Interviewer: The target is bacterial ribonuclease HI: MSTKDTTFIYCDGSSRGNPGPAAIGVSFQDNDGIEFFFLSEKIGNATNNVAEWQALHRGMEEAIKKNLQKIKFRLDSELVVKQMKGEYKVKNKDLLVFKTKCESLKSSFQQFDIQYIPREQNTRADQLANLAQDAKV

The starting binder is a nanobody: QVQLVESGGGLVQPGGRLRLSCAASGFTFDRYSMQWYRQSPGTERELVAAIAGGRGYTDYGDSVKGRFTISRDNAKTTVYLEMNSLKPEDTATYYCSAFRSRSGYWGRGTQVTVSS

Predicted complex (target, then binder):
């Protein structure tokens, strides 16, 4: 992976209940749309918003491990996107922990961008979250 | 034209093993993630195993982890699912799928039945 190319990172966090058993899915795709890595992880009991923030945080950690310099995150959580951009204040203490962690990681990248996408455009990340969970009935 | 053709399904006793193959053609195989889905009657398709493009990173659903192994042979443009210690709950139609960007391709499926 060239450090000059942008990596597109799709994140989804979901919970069975709110709160409930939760998981994250993260897809790492290059400029040509090739998925070269992914995460599928249980995260214990969490709310939907915590799960979405954890997906972003874990995606940022892996991007740093892979020495990816130009990243664009794509999430279907408008709340997380706006909170990370500073457009929404974060008053919930659980979410503030994640915002603080993600802010401290931002400086590791030459370029960081984050974008809301509609849920129907984030199906791969949803599938990866479900890979960590039991099959739906 | 794109084709994904699964083979290797069949009837097997509990504790048995099968190897599924998916022969791919009509696209640049090594640029796609490959995966296996399965579907039982009355359920949604579930992702069972996936293998990334490039260096071939893999992961599995919890219910098959340790029993199933996904692999790919880019020279033969084929993805495999080695299934060991089969259980009745593994009974399903297994579909090969290819993914790149936000789109992908699907095979027609092969039936796996695990029964005494």
């Amino acid at each position: 992976m060239s450090t000059k190319d942008t990596t597109f990172i799709y994140c989804d966090g979901s919970s069975r209940g709110n709160p409930g058993p939760a998981a994250i899915g993260v897809s790492f795709q290059d400029n040509d749309g090739i998925e070269f890595f992914f995460l599928s992880e249980k995260i214990g009991n969490a709310t939907n918003n915590v799960a979405e923030w954890q997906a972003l945080h874990r995606g940022m950690e892996e991007a740093i491990k892979k020495n990816l310099q130009k990243i664009k995150f794509r999430l279907d959580s408008e709340l997380v996107v706006k909170q990370m951009k500073g457009e929404y204040k974060v008053k919930n203490k659980d979410l503030l922990v994640f915002k603080t962690k993600c802010e401290s990681l931002k400086s590791s990248f030459q370029q960081f961008d984050i974008q809301y996408i509609p849920r129907e455009q984030n199906t791969r990340a949803d599938q990866l979250a479900n890979l960590a969970q039991d099959a739906k009935v | 034209q794109v084709q994904l053709v699964e083979s290797g399904g069949g009837l097997v006793q509990p504790g048995g093993r099968l190897r599924l193959s998916c022969a791919a053609s009509g696209f640049t195989f090594d640029r796609y993630s490959m995966q296996w889905y399965r579907q039982s009657p009355g359920t949604e398709r579930e992702l069972v195993a996936a293998i990334a493009g490039g260096r071939g990173y893999t992961d599995y659903g919890d219910s098959v982890k340790g029993r199933f192994t996904i692999s790919r042979d880019n020279a033969k443009t084929t993805v495999y699912l080695e299934m060991n210690s089969l259980k009745p709950e593994d009974t399903a139609t297994y579909y090969c799928s290819a993914f790149r960007s936000r789109s992908g391709y699907w095979g027609r499926g092969t039936q796996v039945t695990v029964s005494s």

Where do they meet?

Designer: The structures and binding effects here are all predictions, not experimental findings. Numbering runs sequentially along each chain, without an antibody scheme. The site spans the target's Asp32 to Glu35 loop, a strand carrying Phe36, Phe37 and Phe38, and helical residues including Arg124, Gln127 and Leu131. The binder's CDR2 covers the phenylalanines, CDR1 and CDR3 meet the loop and Arg124, and its framework reaches Gln127 and Leu131.

Interviewer: How does the R31K+F99L variant fare against the starting design?

Designer: It is predicted to fare far worse. Binder Arg31 in CDR1 forms a salt bridge with target Asp32, while Phe99 in CDR3 rests against target Gln29, Glu35 and Arg124. The variant has no reliable docking position, and neither mutation can be blamed separately.

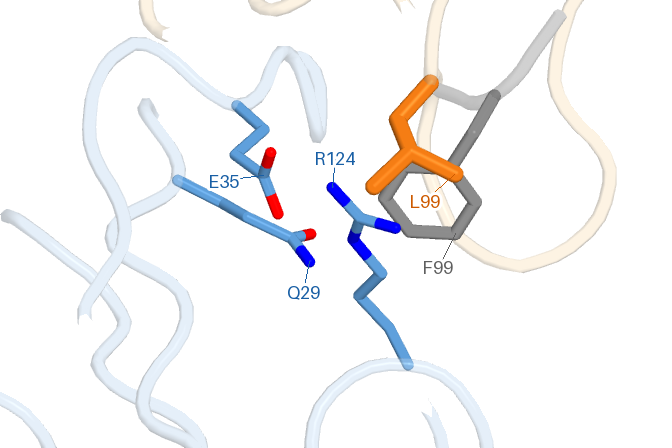
F99L is shown with the old side chain gray, the new one orange, and target Gln29, Glu35 and Arg124 blue. Throughout, dashed lines are the polar contacts of just the one model drawn; some don't hold up in repeat predictions, and the text doesn't count them.

Interviewer: Judge F99D: does binding drop?

Designer: Yes, predicted binding drops steeply, and no convincing complex emerges. Aspartate removes the binder's aromatic ring and would put a negative charge near target Glu35, which may outweigh any attraction to Arg124.

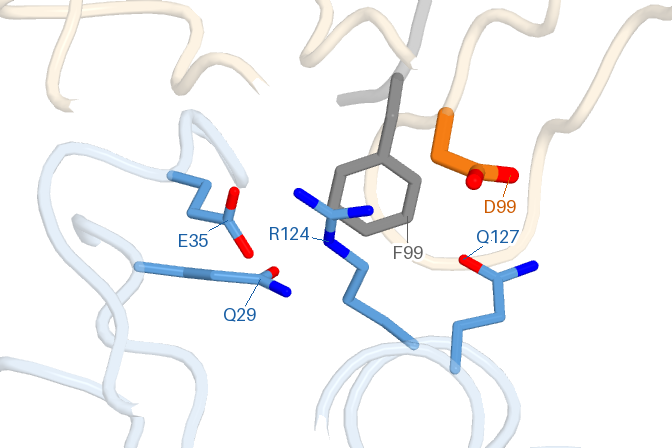
F99D is shown with target Gln29, Glu35, Arg124 and Gln127.

Interviewer: With A52T, is binding tightened or loosened?

Designer: Tightened, by the look of the prediction. In CDR2, Ala52 touches target Phe36 and Phe38, and threonine also reaches Glu35 and Phe37. Binder Gly53 loses its backbone hydrogen bond to target Glu35, but the broader packing seems to compensate. This becomes the running best, and A52T carries forward.

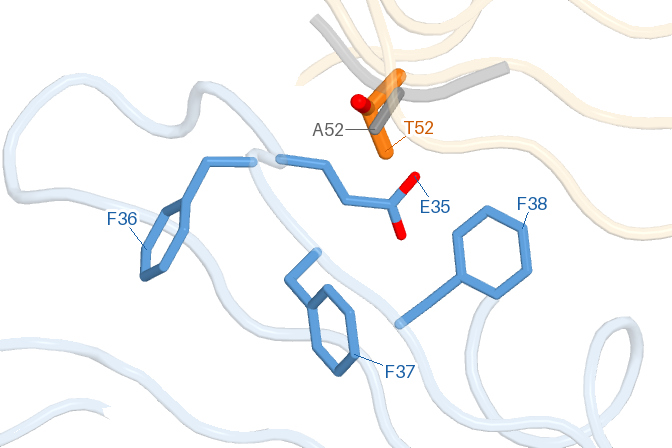
A52T is shown with target Glu35, Phe36, Phe37 and Phe38.

Interviewer: How does S101T compare with the running best?

Designer: It fares about equally in the prediction. This CDR3 position keeps its backbone hydrogen bond to target Gly33, and threonine adds a side-chain bond to the same residue. That brings no evident benefit, so Ser101 stays.

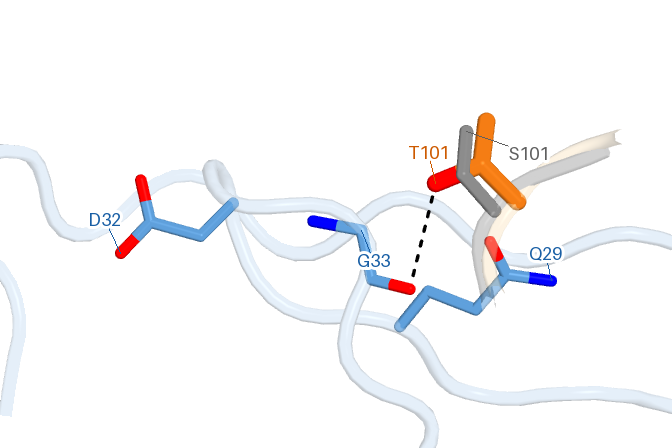
S101T is shown with target Gln29, Asp32 and Gly33.

Interviewer: Does binding drop with T52I?

Designer: Yes, it is expected to drop. Isoleucine keeps contact with target Phe36 and Phe38 but loses Glu35 and Phe37, although binder Tyr57 gains a hydrogen bond to the backbone of target Phe38. Both side chains are branched, so threonine's smaller size or its hydroxyl may be what suits this spot.

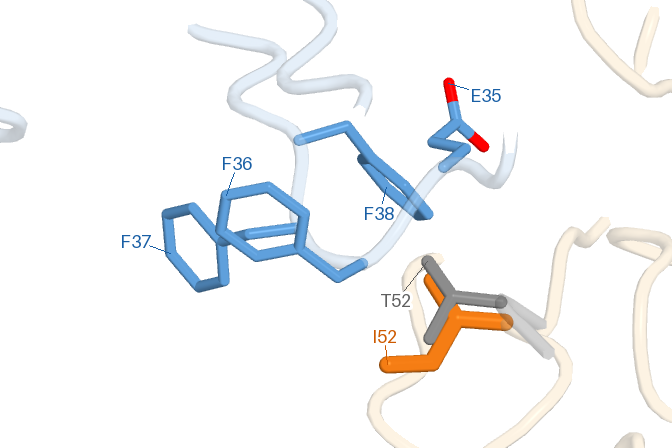
T52I is shown with target Glu35, Phe36, Phe37 and Phe38.

Interviewer: Does D59E+S101L tighten or loosen binding?

Designer: It loosens it greatly, as modelled. Glu59 in CDR2 lies against target Phe38, as aspartate does. Binder Leu101 still touches target Gly33 but loses the backbone hydrogen bond, and binder Thr52 and Phe99 lose some packing. The missing bond is a plausible cause, though neither mutation is isolated.

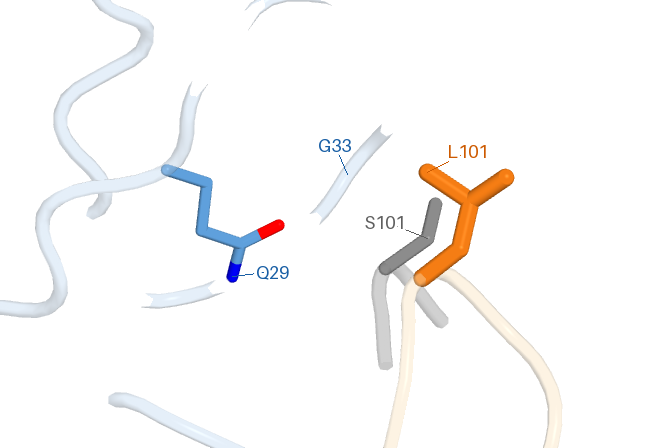
S101L is shown with target Gln29 and Gly33.

Interviewer: How does F99I fare?

Designer: Worse, by prediction. Isoleucine retains target Arg124 but lets go of Gln29 and Glu35. A new salt bridge between binder Glu46 and target Lys136 comes with Glu46 approaching the like-charged target Asp134. The flat phenylalanine ring probably spans this surface better than a shorter, branched side chain.

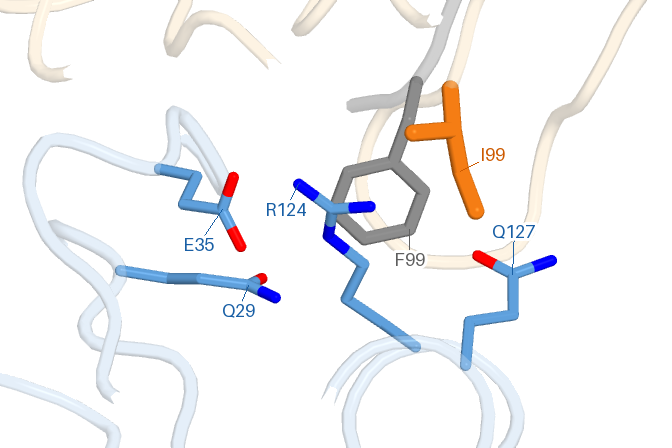
F99I is shown with target Gln29, Glu35, Arg124 and Gln127.

Interviewer: Judge T52I+Y57K: does binding drop?

Designer: Yes, computed binding drops sharply, and the binder's placement becomes uncertain. Tyr57 in CDR2 normally lies on target Phe37 and Phe38. Since T52I alone does less harm, trading that ring for a flexible, charged lysine probably adds to the damage.

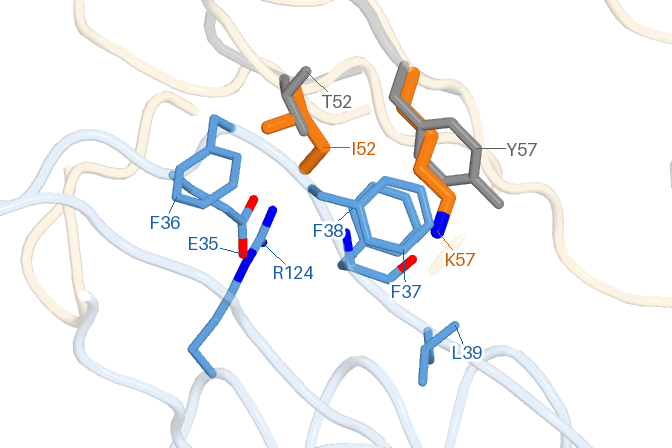
T52I+Y57K is overlaid on the earlier design's pose, with target Glu35 through Leu39 and Arg124.

Interviewer: With Q35E, is binding tightened or loosened?

Designer: Much loosened, the prediction suggests. Binder Gln35 in CDR1 hydrogen-bonds to target Arg124, and glutamate turns that into a salt bridge, while binder Thr52 slips off target Phe37. These contacts hardly explain so large a loss. Perhaps removing water from the new charge costs more than the pairing returns.

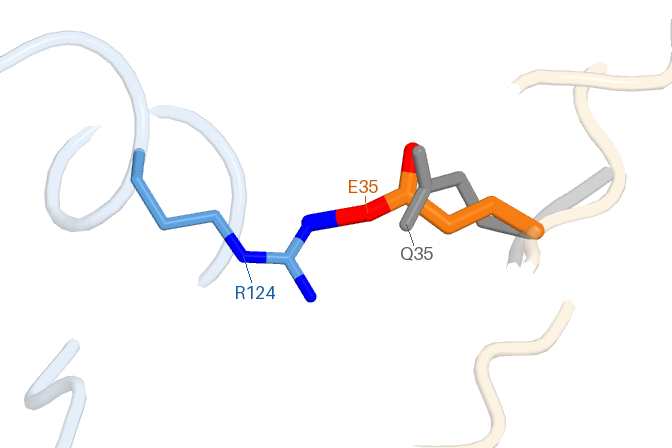
Q35E is shown with target Arg124.

Interviewer: How does T52S+F99S fare against the running best?

Designer: Far worse in the prediction, with no dependable bound arrangement. The binder gives up a methyl group beside the target's aromatic strand and the ring that covers target Gln29, Glu35 and Arg124. Lost packing is the likely reason, but the shares cannot be separated.

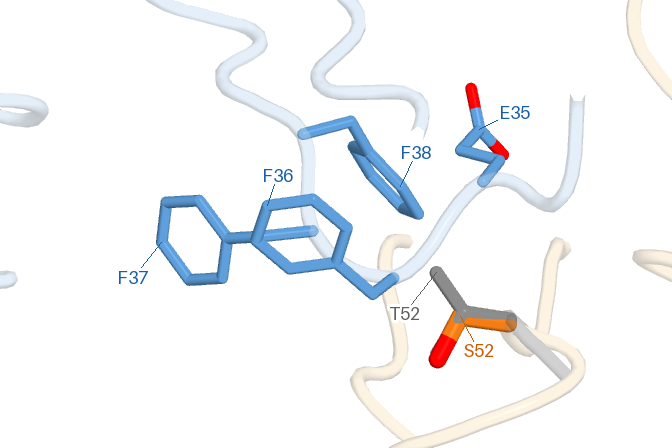
T52S is overlaid on the earlier design's pose, with target Glu35 through Phe38.

Interviewer: Does binding drop with T52N?

Designer: Yes, it is predicted to drop heavily, leaving no trustworthy contacts to read. Asparagine is polar like threonine, but longer and branched farther out. Polarity alone therefore seems insufficient for fitting against target Glu35 through Phe38.

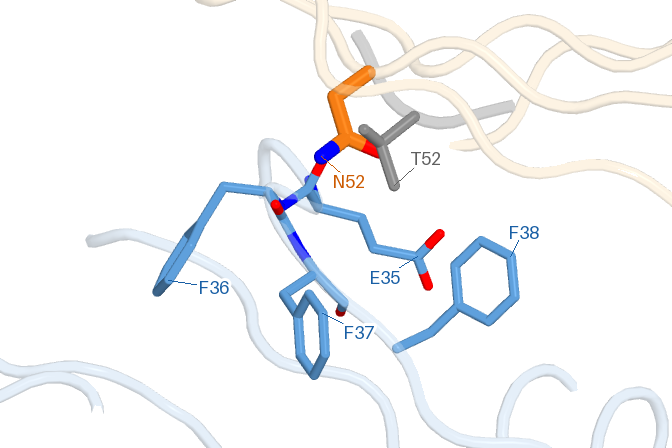
T52N is shown with target Glu35, Phe36, Phe37 and Phe38.

Interviewer: Is binding tighter or looser with R100N?

Designer: Far looser, as computed. Arg100 in CDR3 hydrogen-bonds to the backbone of target Asp32 and leans on Ile34, whereas asparagine only grazes Gly33. Neighbouring binder Phe99 also loses target Gln29 and Glu35, so arginine's long reach may help seat this part of CDR3.

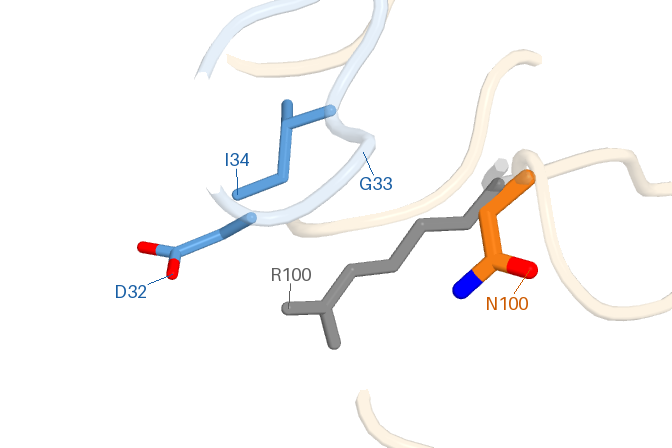
R100N is shown with target Asp32, Gly33 and Ile34.

Interviewer: Describe how T52A+Y57R fares.

Designer: It is predicted to fare worse. Binder Arg57 keeps tyrosine's contacts with target Phe37 and Phe38 and adds a hydrogen bond to the latter's backbone. Binder Gly53 regains its bond to target Glu35, but binder Ala52 touches only Phe38. Undoing A52T could account for the decline, leaving arginine's own effect unclear.

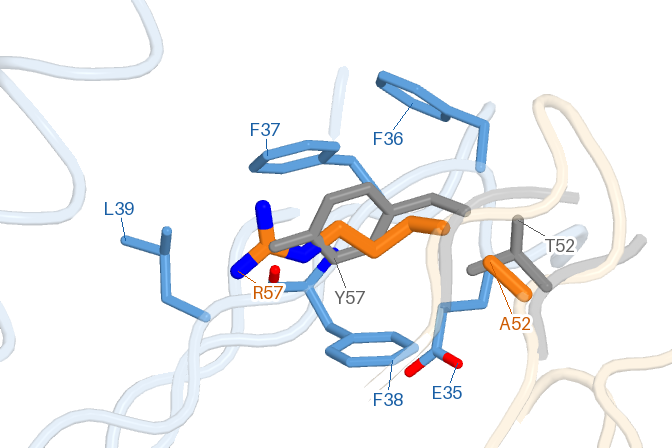
T52A+Y57R is shown with target Glu35 through Leu39.

Interviewer: Judge A50Y: does binding drop?

Designer: Yes, modelled binding falls a long way, and the binder finds no clear seat. Ala50 in CDR2 sits against target Phe38, where there is probably too little room for a tyrosine ring.

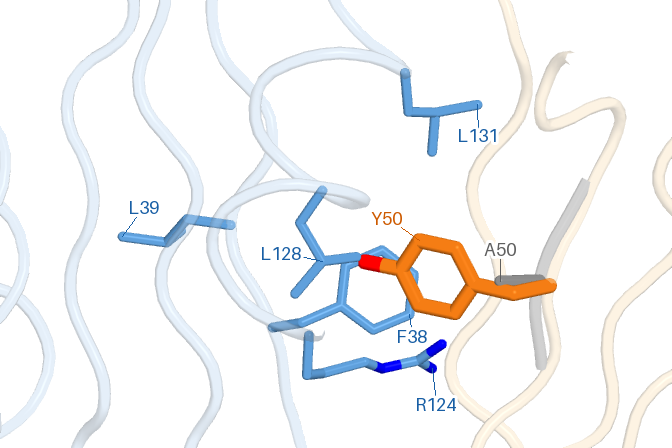
A50Y is overlaid on the earlier design's pose, with target Phe38, Leu39, Arg124, Leu128 and Leu131.

Interviewer: With S33D+Y57H, is binding tightened or loosened?

Designer: Greatly loosened, going by the prediction, and the bound geometry is unresolved. Binder Ser33 in CDR1 hydrogen-bonds to target Glu35, which aspartate would probably repel. Histidine also offers target Phe37 and Phe38 a smaller, more polar ring. Either or both could be responsible.

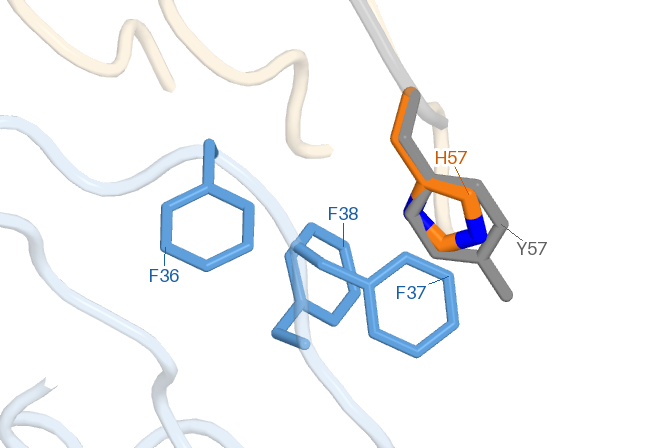
Y57H is overlaid on the earlier design's pose, with target Phe36, Phe37 and Phe38.

Interviewer: How does Y57P fare?

Designer: Far worse, as predicted. Proline keeps contact with target Phe37 but loses Phe38. It lacks tyrosine's reach, and its constrained backbone may also distort CDR2.

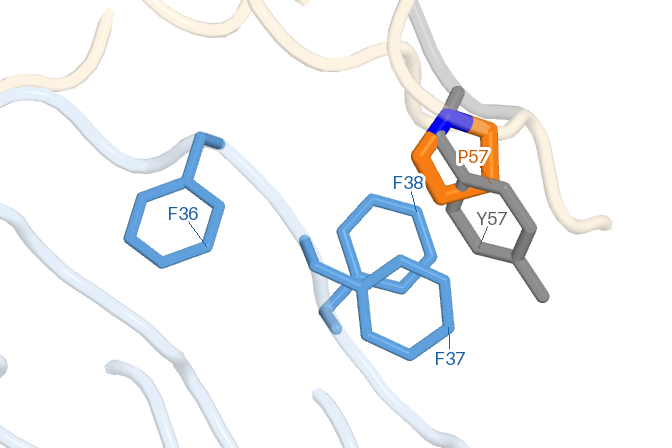
Y57P is shown with target Phe36, Phe37 and Phe38.

Interviewer: Does binding drop with T52S+F99P?

Designer: Yes, a large drop is predicted, with no credible docking. Serine trims the binder's side chain at the aromatic strand, while proline removes the ring beside target Arg124 and may bend CDR3. The result fits the other losses at binder position 99 and says little about serine alone.

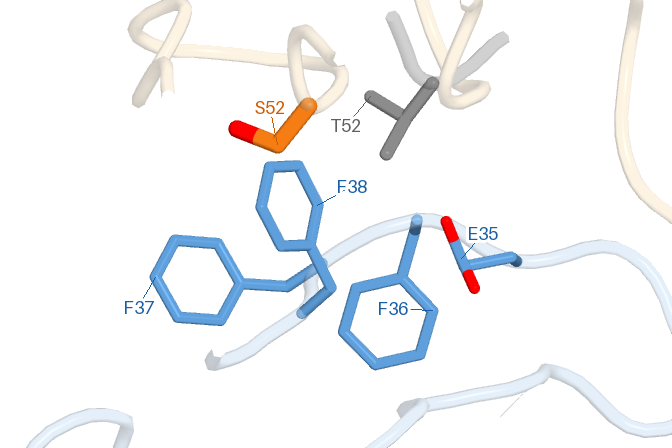
T52S is shown with target Glu35, Phe36, Phe37 and Phe38.

Interviewer: With T58A+G104Q, is binding tightened or loosened?

Designer: Tightened, by the look of the modelled result. Position 58 in CDR2 only brushes target Phe38, as either threonine or alanine. Gly104 in CDR3 has no consistent target contact, whereas glutamine hydrogen-bonds to target Gln127. That bond is a plausible explanation, but neither mutation appears alone. Both carry forward into the running best.

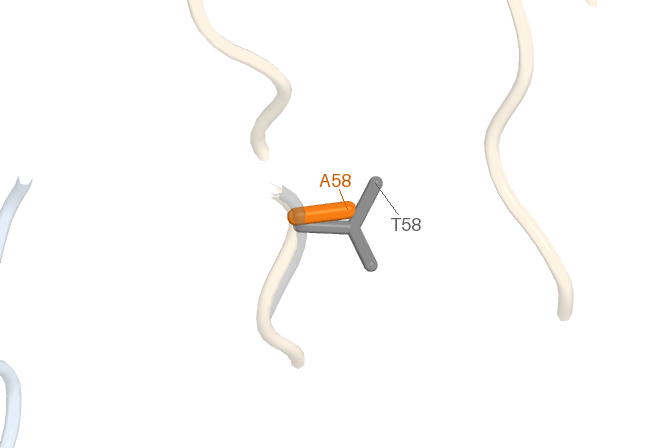
T58A is shown, with no target residue near enough to draw.

Interviewer: Which design is best overall?

Designer: The one carrying A52T+T58A+G104Q: QVQLVESGGGLVQPGGRLRLSCAASGFTFDRYSMQWYRQSPGTERELVAAITGGRGYADYGDSVKGRFTISRDNAKTTVYLEMNSLKPEDTATYYCSAFRSRSQYWGRGTQVTVSS

It is predicted to bind far better than the start, and its interface is modelled with confidence.

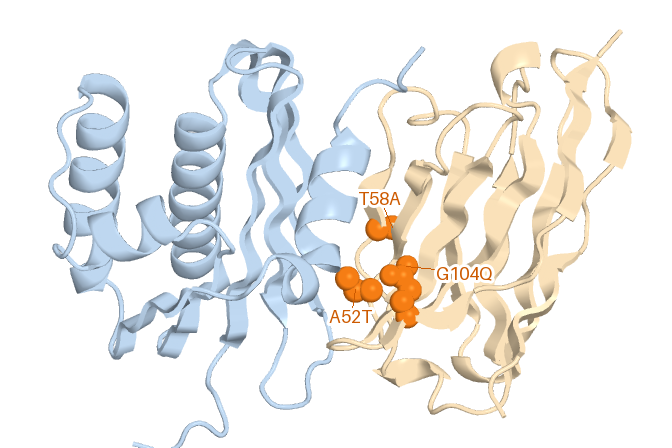
The whole final complex is shown, with the target pale blue, the binder pale orange, and side chains that differ from the start as orange spheres.

Interviewer: What does this target want from a binder?

Designer: The predictions favor a close fit over the target's Phe36 to Phe38 strand. On the binder, that means a small alanine at 50, threonine at 52, and a side chain at 57, such as tyrosine, long enough to cover target Phe37 and Phe38.

In CDR3, they favor the Phe99 ring against target Gln29 and Arg124, Arg100 reaching the backbone of target Asp32, and serine or threonine at 101 preserving the backbone bond to target Gly33. Neutral hydrogen-bonding partners also suit this site: binder Ser33 for target Glu35, binder Gln35 for target Arg124, and binder Gln104 for target Gln127, the last supported only together with Ala58.

They argue against bulk at binder position 50, isoleucine or asparagine at 52, proline at 57, and shortening Phe99 or Arg100. Every variant that adds a negative charge at 33, 35 or 99 is predicted to bind far worse, even where a salt bridge forms.